# Mutations at an antibody–methyltransferase interface, trial by trial

## The surface and the starting template

The binder covers a patch that is greasy in the middle and polar at its rim. A short loop running into a helix supplies a proline and a phenylalanine at the centre. A second helix offers leucine and lysine side chains on one side, and a loop rich in backbone polar groups lies on the other. The target is a putative tRNA (cytidine(34)-2'-O)-methyltransferase from Elusimicrobiota, and the binder is an antibody Fv. No binding has been measured for anything described here: structures and outcomes alike are computed.

Target sequence: MNIVLINPEIPFNTGNIGRSCVATGTKLHLVGKLGFKIEDKEIRRSGLDYWVNLDYKTYKDFDGFLSSVENKESMFFFSTKGKKSFWDIKYPPDSYLIFGSESCGFPKEIYETYKEKLFTIPMTGPVRSLNLSTSAGVVLFEALRQQR

Starting Fv, the first template: VH: DVQLQESGPSLVKPSQTLSLTCSVTGDSVTSSYWSWIRKFPGNRLEYMGFVYSDGITYYNPSLKSRISITRDTSKNQYYLDLNSVTTEDTATYYCANLLGTYWGQGTLVTVSA VL: DIVLTQSPATLSVTPGNSVSLSCRASQSIGAALHWYQQKSHESPRLLIKYADELESGIPSRFSGSGSGTDFTLSINSVETEDFGMYFCQQFLTENMTFGGGTKLEIK

Predicted structure:
């Protein structure tokens, strides 16, 4: 299973997602201009040794990431602008769970190019969005449930 | 275009609760992290905490027992409550987004008997 | 808490000269640092994000550098409008902190 963060802005959200990735054996992909760096010192700050086991890769831009994906049908994009429920996804092995930035979501061209692969987390309560680390965790564990 | 505006009392008595409102226009409090920061006399800035649209909060440990940050998505507002204030809480209070790109004008709150 | 130490506390400069302001973190924060300007009776204004990225609308005479623990804000050819307070802020963790500030004043 793969988590992809496009233009992540807030270091502690990325750190929390990284912890979920270590706990589940998930590969983390960091795409775009990163104003922060994941360093060993950040891992030691969490006090958790399995941060040293984080399998991650950085990419200059989305095209660089896209060139590394063998099966592009395994990509799923998550956004509050999605009209399809994430509950309806059937995840192939080694799916790519793709999330945008905290403030802007995805670049316009991603919304346009991948509109048929755009999914939302349905919310029945008074909340209109979840923070990035919560969204990634919810989607990741549903995908893993299907792979059991 | 995002704008933030603080409102509330300019004078609060010791032991009372300081309550401030931030009104947000041009963005929704349900779509971002919204912060409170204060500036003491002598130009020291303190990050007080934030609320995210899903209700997750963070509070500065030095304030954790006294502070509450809440939001009302229907009014596009978020709030600061600081309990049991003392004269040491006299400061200019700012609302801002977490990334620091938008700031309110600031409101001076004096804690005095 | 991650302590940010700014130096000097006050910097006097003649307009037209260049200056550098220091911010030092008590532990590595990567590039998770912002620089703000605050003039008298104004709100803080974001100048530099992520240690070295110039915020939109900020004059190109401002630049930032550094990562880890040592950070520098540089102002090339200081203008009279640049006088005021300068603060660094770390945002590596939810427990965000500010530096004590550097006052930039006319010589």
């Amino acid at each position: 299973m793969n988590i992809v963060l496009i233009n992540p802005e807030i270091p502690f959200n990325t750190g929390n997602i990284g912890r979920s990735c270590v706990a589940t054996g998930t590969k983390l992909h960091l795409v775009g201009k990163l104003g922060f760096k994941i360093e060993d010192k950040e891992i030691r700050r969490s006090g958790l040794d399995y941060w040293v086991n984080l399998d991650y890769k950085t990419y200059k831009d989305f095209d660089g990431f896209l060139s590394s994906v063998e099966n592009k049908e395994s990509m799923f994009f998550f956004s509050t602008k999605g009209k399809k429920s994430f509950w309806d996804i059937k995840y192939p092995p080694d799916s790519y769970l793709i999330f945008g930035s905290e403030s802007c979501g995805f670049p316009k061209e991603i919304y346009e190019t991948y509109k048929e692969k755009l999914f939302t987390i349905p919310m029945t309560g008074p909340v209109r969005s979840l923070n990035l680390s919560t969204s990634a965790g919810v989607v990741l564990f549903e995908a893993l449930r299907q792979q059991r | 275009d995002v704008q933030l505006q603080e409102s509330g009392p300019s004078l609060v008595k010791p032991s009372q609760t300081l309550s401030l409102t931030c009104s947000v226009t041009g963005d929704s409090v349900t779509s971002s992290y919204w912060s409170w920061i204060r500036k003491f006399p002598g130009n020291r800035l303190e990050y007080m905490g934030f609320v995210y649209s899903d209700g997750i909060t963070y509070y500065n440990p030095s304030l954790k027992s006294r502070i509450s940050i809440t939001r009302d998505t229907s009014k596009n507002q978020y709030y600061l409550d600081l309990n049991s204030v003392t004269t040491e809480d006299t400061a200019t209070y700012y609302c801002a987004n977490l990334l620091g790109t938008y700031w309110g004008q600031g409101t001076l709150v004096t804690v005095s008997a | 808490d991650i302590v940010l130490t700014q130096s000097p506390a006050t910097l006097s400069v003649t307009p037209g000269n260049s200056v550098s302001l220091s911010c030092r973190a008590s532990q590595s924060i990567g590039a998770a640092l912002h620089w703000y300007q605050q003039k008298s009776h104004e709100s803080p204004r974001l100048l530099i994000k992520y240690a070295d990225e110039l915020e939109s609308g900020i004059p190109s005479r401002f630049s930032g550098s550094g990562s880890g623990t040592d950070f520098t804000l540089s102002i090339n050819s200081v203008e009279t409008e640049d006088f005021g307070m300068y603060f660094c802020q770390q945002f590596l963790t939810e427990n965000m902190t500010f530096g004590g500030g550097t006052k930039l004043e006319i010589k």

Numbering is sequential along each chain. In the starting template, the heavy chain reaches target residues I10, F12, N13, E102 and S129 to N131, mainly through Y33, F50, Y52, S53 and D54. The light chain reaches E9, P11, F12, G35 and R45 through Q27, Y50, F91 and E94.

## Trial 1: heavy-chain Y to Q at 33, light-chain A to L at 32

Heavy-chain Y33, in CDR-H1, packs against target I10 and E102 and hydrogen-bonds to N13. Light-chain A32, in CDR-L1, only grazes P11 and G35. With both mutations, computed binding goes down sharply, and the template is unchanged. The model offers no pose it trusts, so new contacts cannot be read. Glutamine is polar but lacks tyrosine's aromatic ring, a plausible part of the loss, though the leucine is not tested separately.

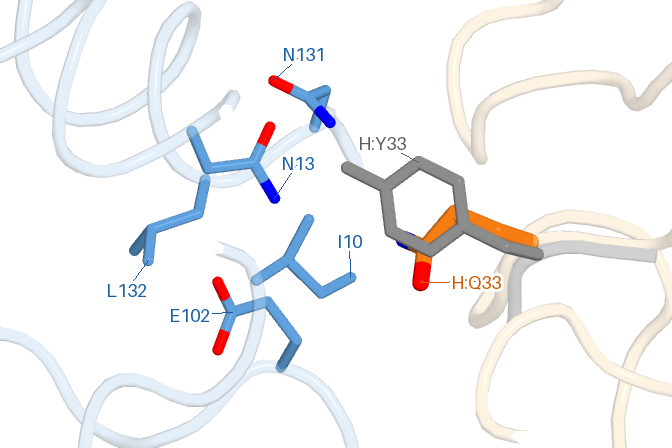
Heavy-chain Y to Q at position 33, near target I10, N13 and E102; old side chain gray, new one orange, target residues blue. These views use one predicted model apiece and draw its polar contacts as dashes; the discussion ignores those that don't recur across predictions.

## Trial 2: heavy-chain S to V at 53, light-chain L to W at 92 and T to V at 93

Heavy-chain S53, in CDR-H2, hydrogen-bonds to target S129. In CDR-L3, light-chain L92 lightly touches P11, F12 and E42, while T93 brushes F12. The triple mutant is expected to be a stronger binder, so all three mutations enter the template. V53 keeps only light contact with S129, L130 and N131, and V93 still just brushes F12. W92 now packs on P11 and L48, while heavy-chain Y52 trades L130 for F12. Tryptophan's large aromatic surface probably helps, but the three changes are not separated.

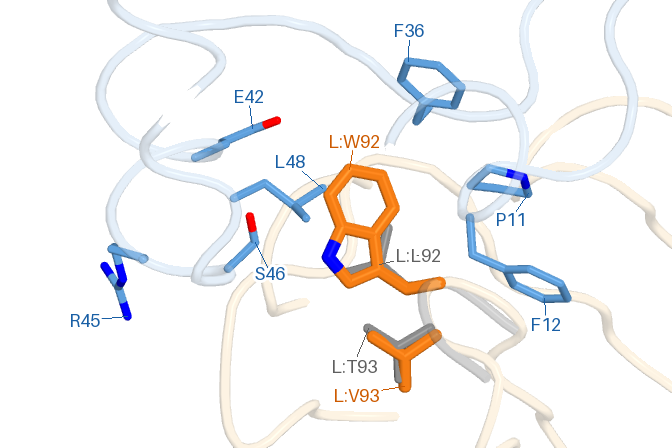
Light-chain L to W at position 92 and T to V at position 93, near target P11, F12 and L48.

## Trial 3: light-chain Y to D at 50, D to T at 52 and E to V at 94

Light-chain Y50, in CDR-L2, hydrogen-bonds to the backbone of target E9 and packs on G35. Its neighbour D52 has no steady contact, and E94, in CDR-L3, packs on F12. The model rates this variant much less likely to bind, and the template stands. There is no reliable pose to inspect. Replacing a tyrosine with a small, charged aspartate gives up aromatic surface, which may contribute; the other two mutations could matter as well.

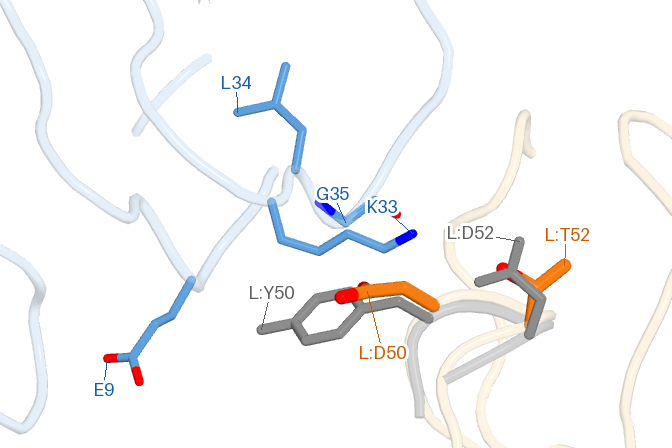
Light-chain Y to D at position 50 and D to T at position 52, laid onto the earlier design's pose, near target E9, K33, L34 and G35.

## Trial 4: heavy-chain Y to D at 33, light-chain A to V at 32 and W to L at 92

In the current template, heavy-chain Y33 packs on target I10 and E102 and hydrogen-bonds to both N13 and N131. Light-chain A32 grazes P11 and G35, and W92 packs on P11 and L48. The variant comes out behind in the prediction and is not carried forward. D33 only skims I10, and L92 only skims P11 and F12, whereas V32 gains packing on P11 and F36. That gain evidently does not compensate; aspartate's charge near acidic E102 is one likely penalty.

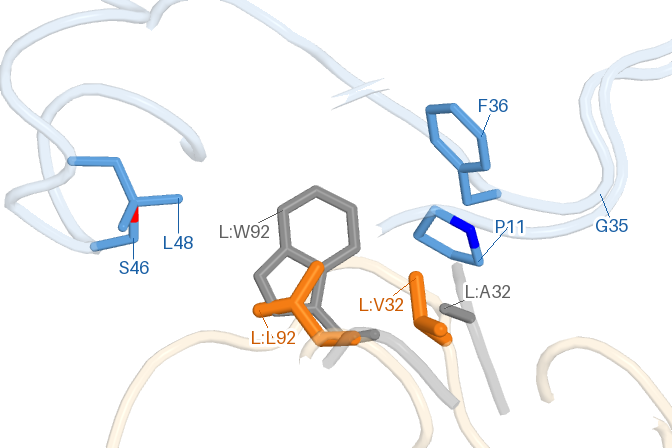
Light-chain W to L at position 92 and A to V at position 32, near target P11, F36 and L48.

## Trial 5: light-chain A to L at 31 and A to Y at 32

Both alanines sit in CDR-L1. A31 packs on target F36 and K37, and A32 still only grazes P11 and G35. Together the two mutations are predicted to be helpful, and both join the template. L31 now packs on L34 and K37, Y32 packs on P11, and light-chain Y50 gives up its packing on G35. The likely reason is that larger, mostly nonpolar side chains cover more of this greasy surface. Which of the two matters more is unknown.

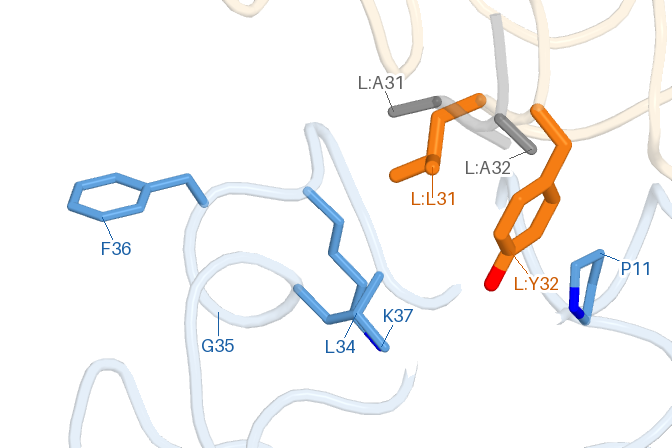
Light-chain A to L at position 31 and A to Y at position 32, near target P11, L34, F36 and K37.

## Trial 6: heavy-chain Y to D at 33, light-chain F to I at 91

Heavy-chain Y33 keeps its packing on target I10 and E102 and its hydrogen bonds to N13 and N131. Light-chain F91, in CDR-L3, packs on P11. By the model, this pair is roughly neutral, and the template stays as it is. D33 is left skimming I10, I91 makes only light contacts with E9, P11 and F12, and W92 loses L48. Elsewhere, heavy-chain L98 gains F12 and light-chain Y32 gains I38. Those gains may offset the losses, but the contacts do not settle it.

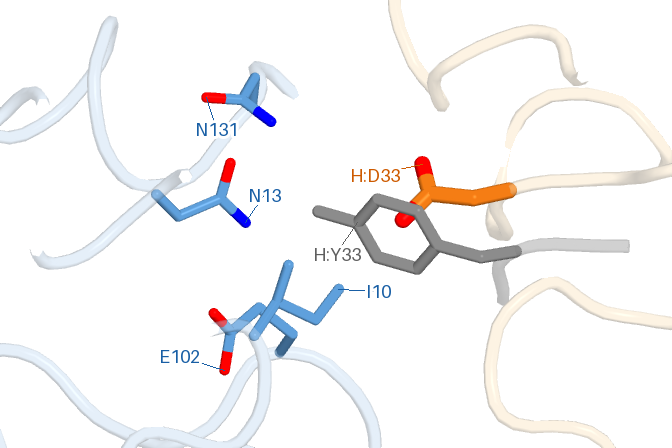
Heavy-chain Y to D at position 33, near target I10, N13, E102 and N131.

## Trial 7: light-chain S to D at 28, Y to R at 32 and Y to I at 50

Light-chain S28 lightly touches target E42, R45 and S46. Y32 packs on P11, and Y50 hydrogen-bonds to the backbone of E9. The triple mutant is expected to be a much weaker binder, and none of it is kept. No dependable pose emerges. Isoleucine cannot make the hydrogen bond that Y50 makes, and that may be part of the cost, but the arginine and aspartate are equally open to suspicion.

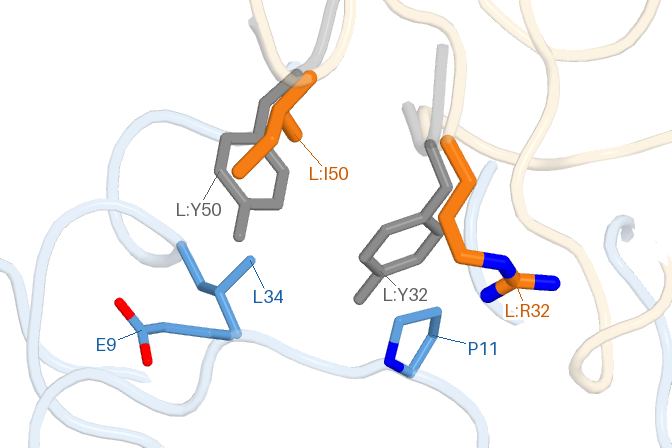
Light-chain Y to R at position 32 and Y to I at position 50, laid onto the earlier design's pose, near target E9, P11 and L34.

## Trial 8: light-chain I to L at 29, G to S at 30 and Y to R at 32

All three positions lie in CDR-L1. I29 and G30 each graze target S46, while Y32 packs on P11. This combination is predicted to be strongly harmful, leaving the template intact. Again the model settles on no pose worth reading. Arginine puts a positive charge where an aromatic ring met a proline, a plausible cause. Y to R at position 32 is shared with the previous trial, but neither trial tests it alone.

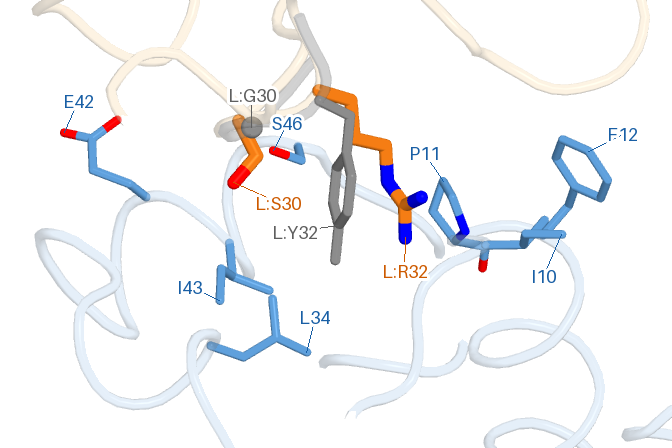
Light-chain Y to R at position 32 and G to S at position 30, laid onto the earlier design's pose, near target P11, L34 and S46.

## Trial 9: heavy-chain Y to F at 33 and L to M at 99, light-chain G to S at 30

Heavy-chain Y33 packs on target I10 and E102 and hydrogen-bonds to N13 and N131. L99, in CDR-H3, packs on E9, and light-chain G30 grazes S46. The prediction puts this variant far behind the template, which remains in place. F33 keeps the packing but loses both hydrogen bonds, as expected without a hydroxyl, and M99 has no steady contact. S30 gains a hydrogen bond to the backbone of K37, and Y32 gains packing on G35 and hydrogen bonds to the backbones of G35 and F36. L31 loses L34. New polar contacts do not rescue the set.

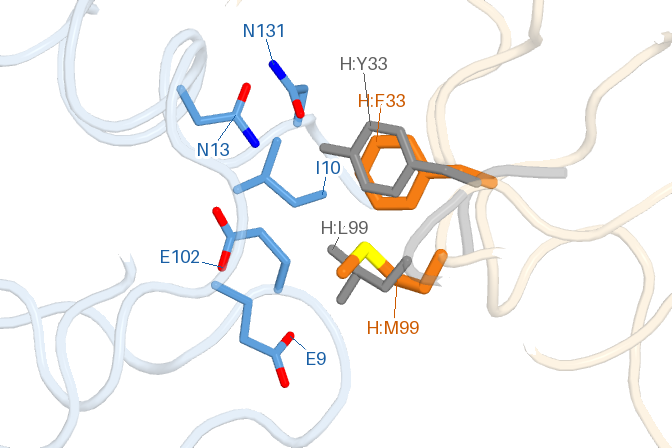
Heavy-chain Y to F at position 33 and L to M at position 99, near target E9, I10, N13, E102 and N131.

## Trial 10: heavy-chain D to V at 54, light-chain Y to H at 50 and W to Y at 92

Heavy-chain D54 lightly touches target S129 and N131. Light-chain Y50 hydrogen-bonds to the backbone of E9, and W92 packs on P11, S46 and L48. Computed binding drops steeply, and all three mutations are set aside. The pose is too uncertain to interpret. Tyrosine is aromatic but smaller than tryptophan, so lost coverage may contribute, alongside whatever the other two changes cost.

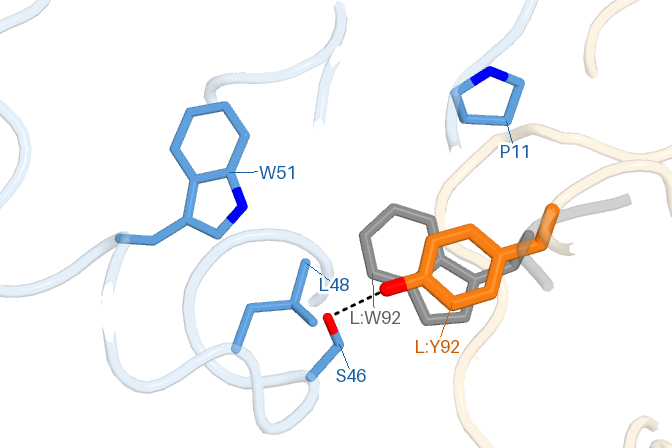
Light-chain W to Y at position 92, near target P11, S46 and L48.

## Trial 11: light-chain S to T at 28 and Y to H at 32

Light-chain S28 grazes target E42, R45 and S46, and Y32 packs on P11. The double mutant is less likely to bind, by the model, so the template does not change. Yet T28 now packs on R45, H32 packs on both P11 and L34, and heavy-chain V53 gains N131. The contacts do not explain the decline; histidine's smaller, more polar ring is only a possible factor.

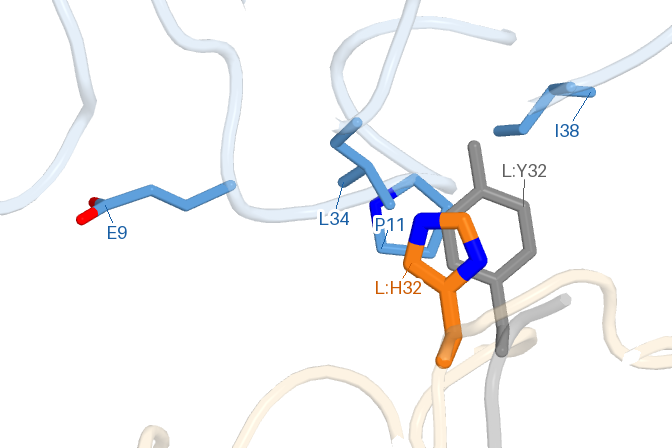
Light-chain Y to H at position 32, near target E9, P11, L34 and I38.

## Trial 12: heavy-chain S to G at 32, light-chain G to L at 30 and F to I at 91

Heavy-chain S32 has no steady contact with the target. Light-chain G30 grazes S46, and F91 packs on P11. This variant comes out ahead in the prediction, and its three mutations enter the template. L30 now packs on I38, as does Y32, while I91 touches E9, P11 and F12 only lightly. G32 remains without steady contact. A nonpolar leucine beside an isoleucine is a likely source of the gain, though the mutations arrive together.

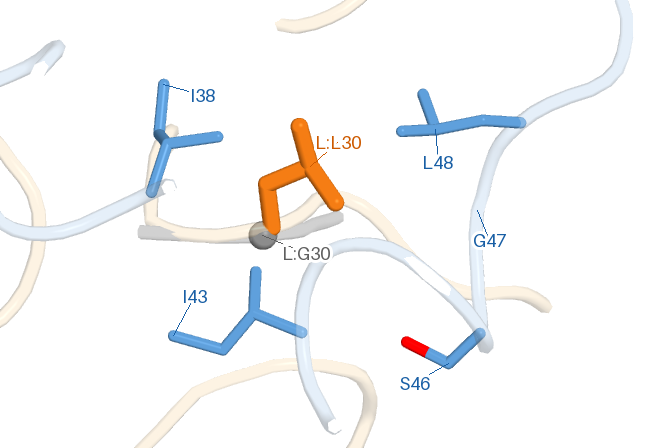
Light-chain G to L at position 30, near target I38, I43, S46 and L48.

## Trial 13: heavy-chain Y to D at 33 and G to L at 100, light-chain E to M at 55

Heavy-chain Y33 again packs on target I10 and E102 and hydrogen-bonds to N13 and N131. Heavy-chain G100 and light-chain E55 make no steady contact. The set is predicted to be harmful, and the template holds. D33 merely skims I10, and light-chain L30 loses I38. Heavy-chain D54 gains packing on L130 and a hydrogen bond to the backbone of N131, without reversing the result. Positions 100 and 55 still lack steady contacts, so the lost tyrosine is the likelier cause.

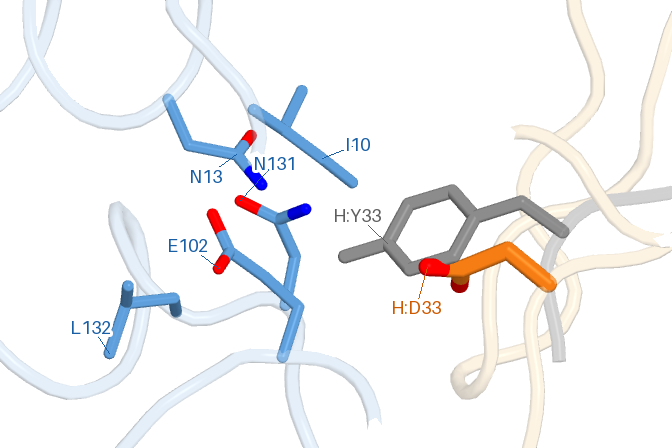
Heavy-chain Y to D at position 33, near target I10, N13, E102 and N131.

## Trial 14: heavy-chain Y to F at 52 and Y to F at 58, light-chain N to H at 95

Heavy-chain Y52, in CDR-H2, packs on target F12 and N131. Heavy-chain Y58 and light-chain N95 have no steady contact. Together, these mutations are expected to give a weaker binder, and they are not adopted. F52 keeps N131 but loses F12, while F58 and H95 remain without steady contact. Losing a polar hydroxyl at position 52 may matter, but the trial does not isolate it.

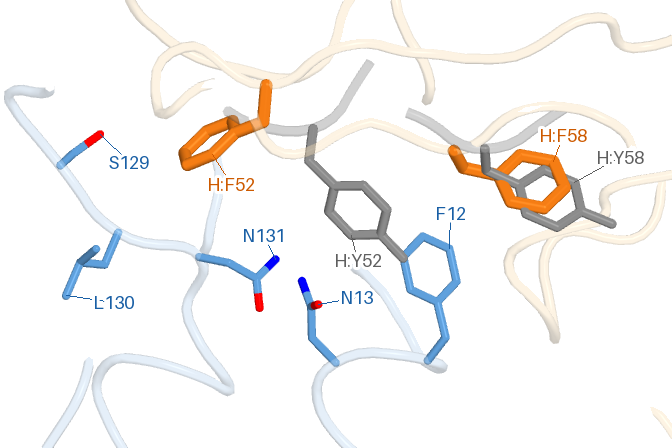
Heavy-chain Y to F at positions 52 and 58, near target F12, N13, L130 and N131.

## Trial 15: heavy-chain Y to F at 52 and Y to F at 58

The same two tyrosines change, now with light-chain N95 left alone. Y52 starts from packing on target F12 and N131, and Y58 from no steady contact. Computed binding goes down here too, and the template is kept. F52 packs on L130 and N131 but not F12, Y33 loses E102, and D54 gains a hydrogen bond to the backbone of N131. The histidine is therefore not needed for a predicted loss. Position 52 is the likelier culprit, since Y58 makes no steady contact.

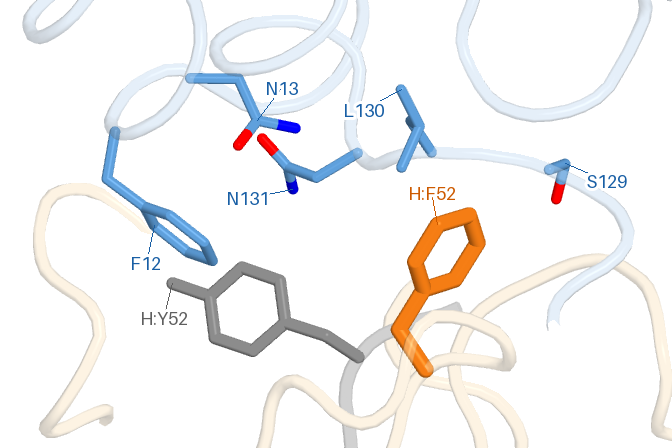
Heavy-chain Y to F at position 52, near target F12, S129, L130 and N131.

## The final template

The overall best is the template formed in trial 12, predicted to be a far stronger binder than the start. It carries heavy-chain S32G and S53V, and light-chain G30L, A31L, A32Y, F91I, L92W and T93V.

Final Fv: VH: DVQLQESGPSLVKPSQTLSLTCSVTGDSVTSGYWSWIRKFPGNRLEYMGFVYVDGITYYNPSLKSRISITRDTSKNQYYLDLNSVTTEDTATYYCANLLGTYWGQGTLVTVSA VL: DIVLTQSPATLSVTPGNSVSLSCRASQSILLYLHWYQQKSHESPRLLIKYADELESGIPSRFSGSGSGTDFTLSINSVETEDFGMYFCQQIWVENMTFGGGTKLEIK

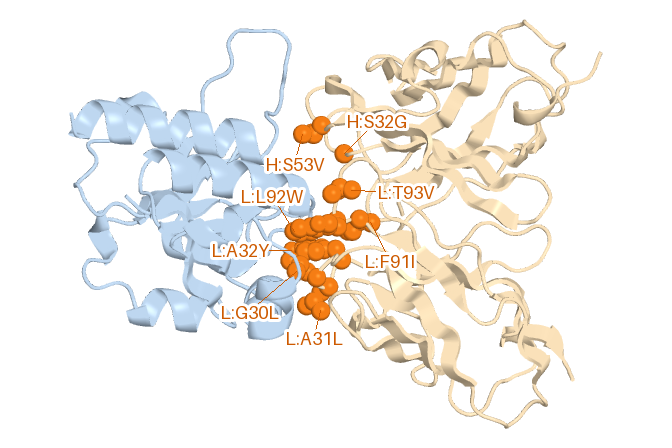
The whole final complex, with the target pale blue, the binder pale orange and the side chains that differ from the start shown as orange spheres.

## What this target wants from a binder

The predictions favor a broad nonpolar and aromatic surface, with polar groups placed at specific points.

On the heavy chain, position 33 favors tyrosine, which combines packing on target I10 and E102 with hydrogen bonds to N13 and N131. Glutamine, phenylalanine and aspartate never improve the prediction there, although aspartate is roughly neutral in one pairing and every test includes other changes. Position 52 also favors tyrosine over phenylalanine, with some doubt because position 58 changes too. Valine is acceptable at 53. F50, L98 and L99 pack on F12, I10 and E9; the first two are untested, and methionine at 99 appears only in a poor combination.

On the light chain, leucines at 30 and 31 and tyrosine at 32 suit the helix around L34, K37 and I38. Arginine or histidine at 32, and serine at 30, are best avoided, though none is tested alone. Position 50 favors tyrosine, which reaches the backbone of E9; aspartate, isoleucine and histidine all occur in much weaker predicted variants. Tryptophan at 92 covers P11 and L48 better than leucine or tyrosine appears to. Isoleucine is tolerated at 91. Keeping D52, which forms a salt bridge with K37, and E94, which packs on F12, is the cautious choice.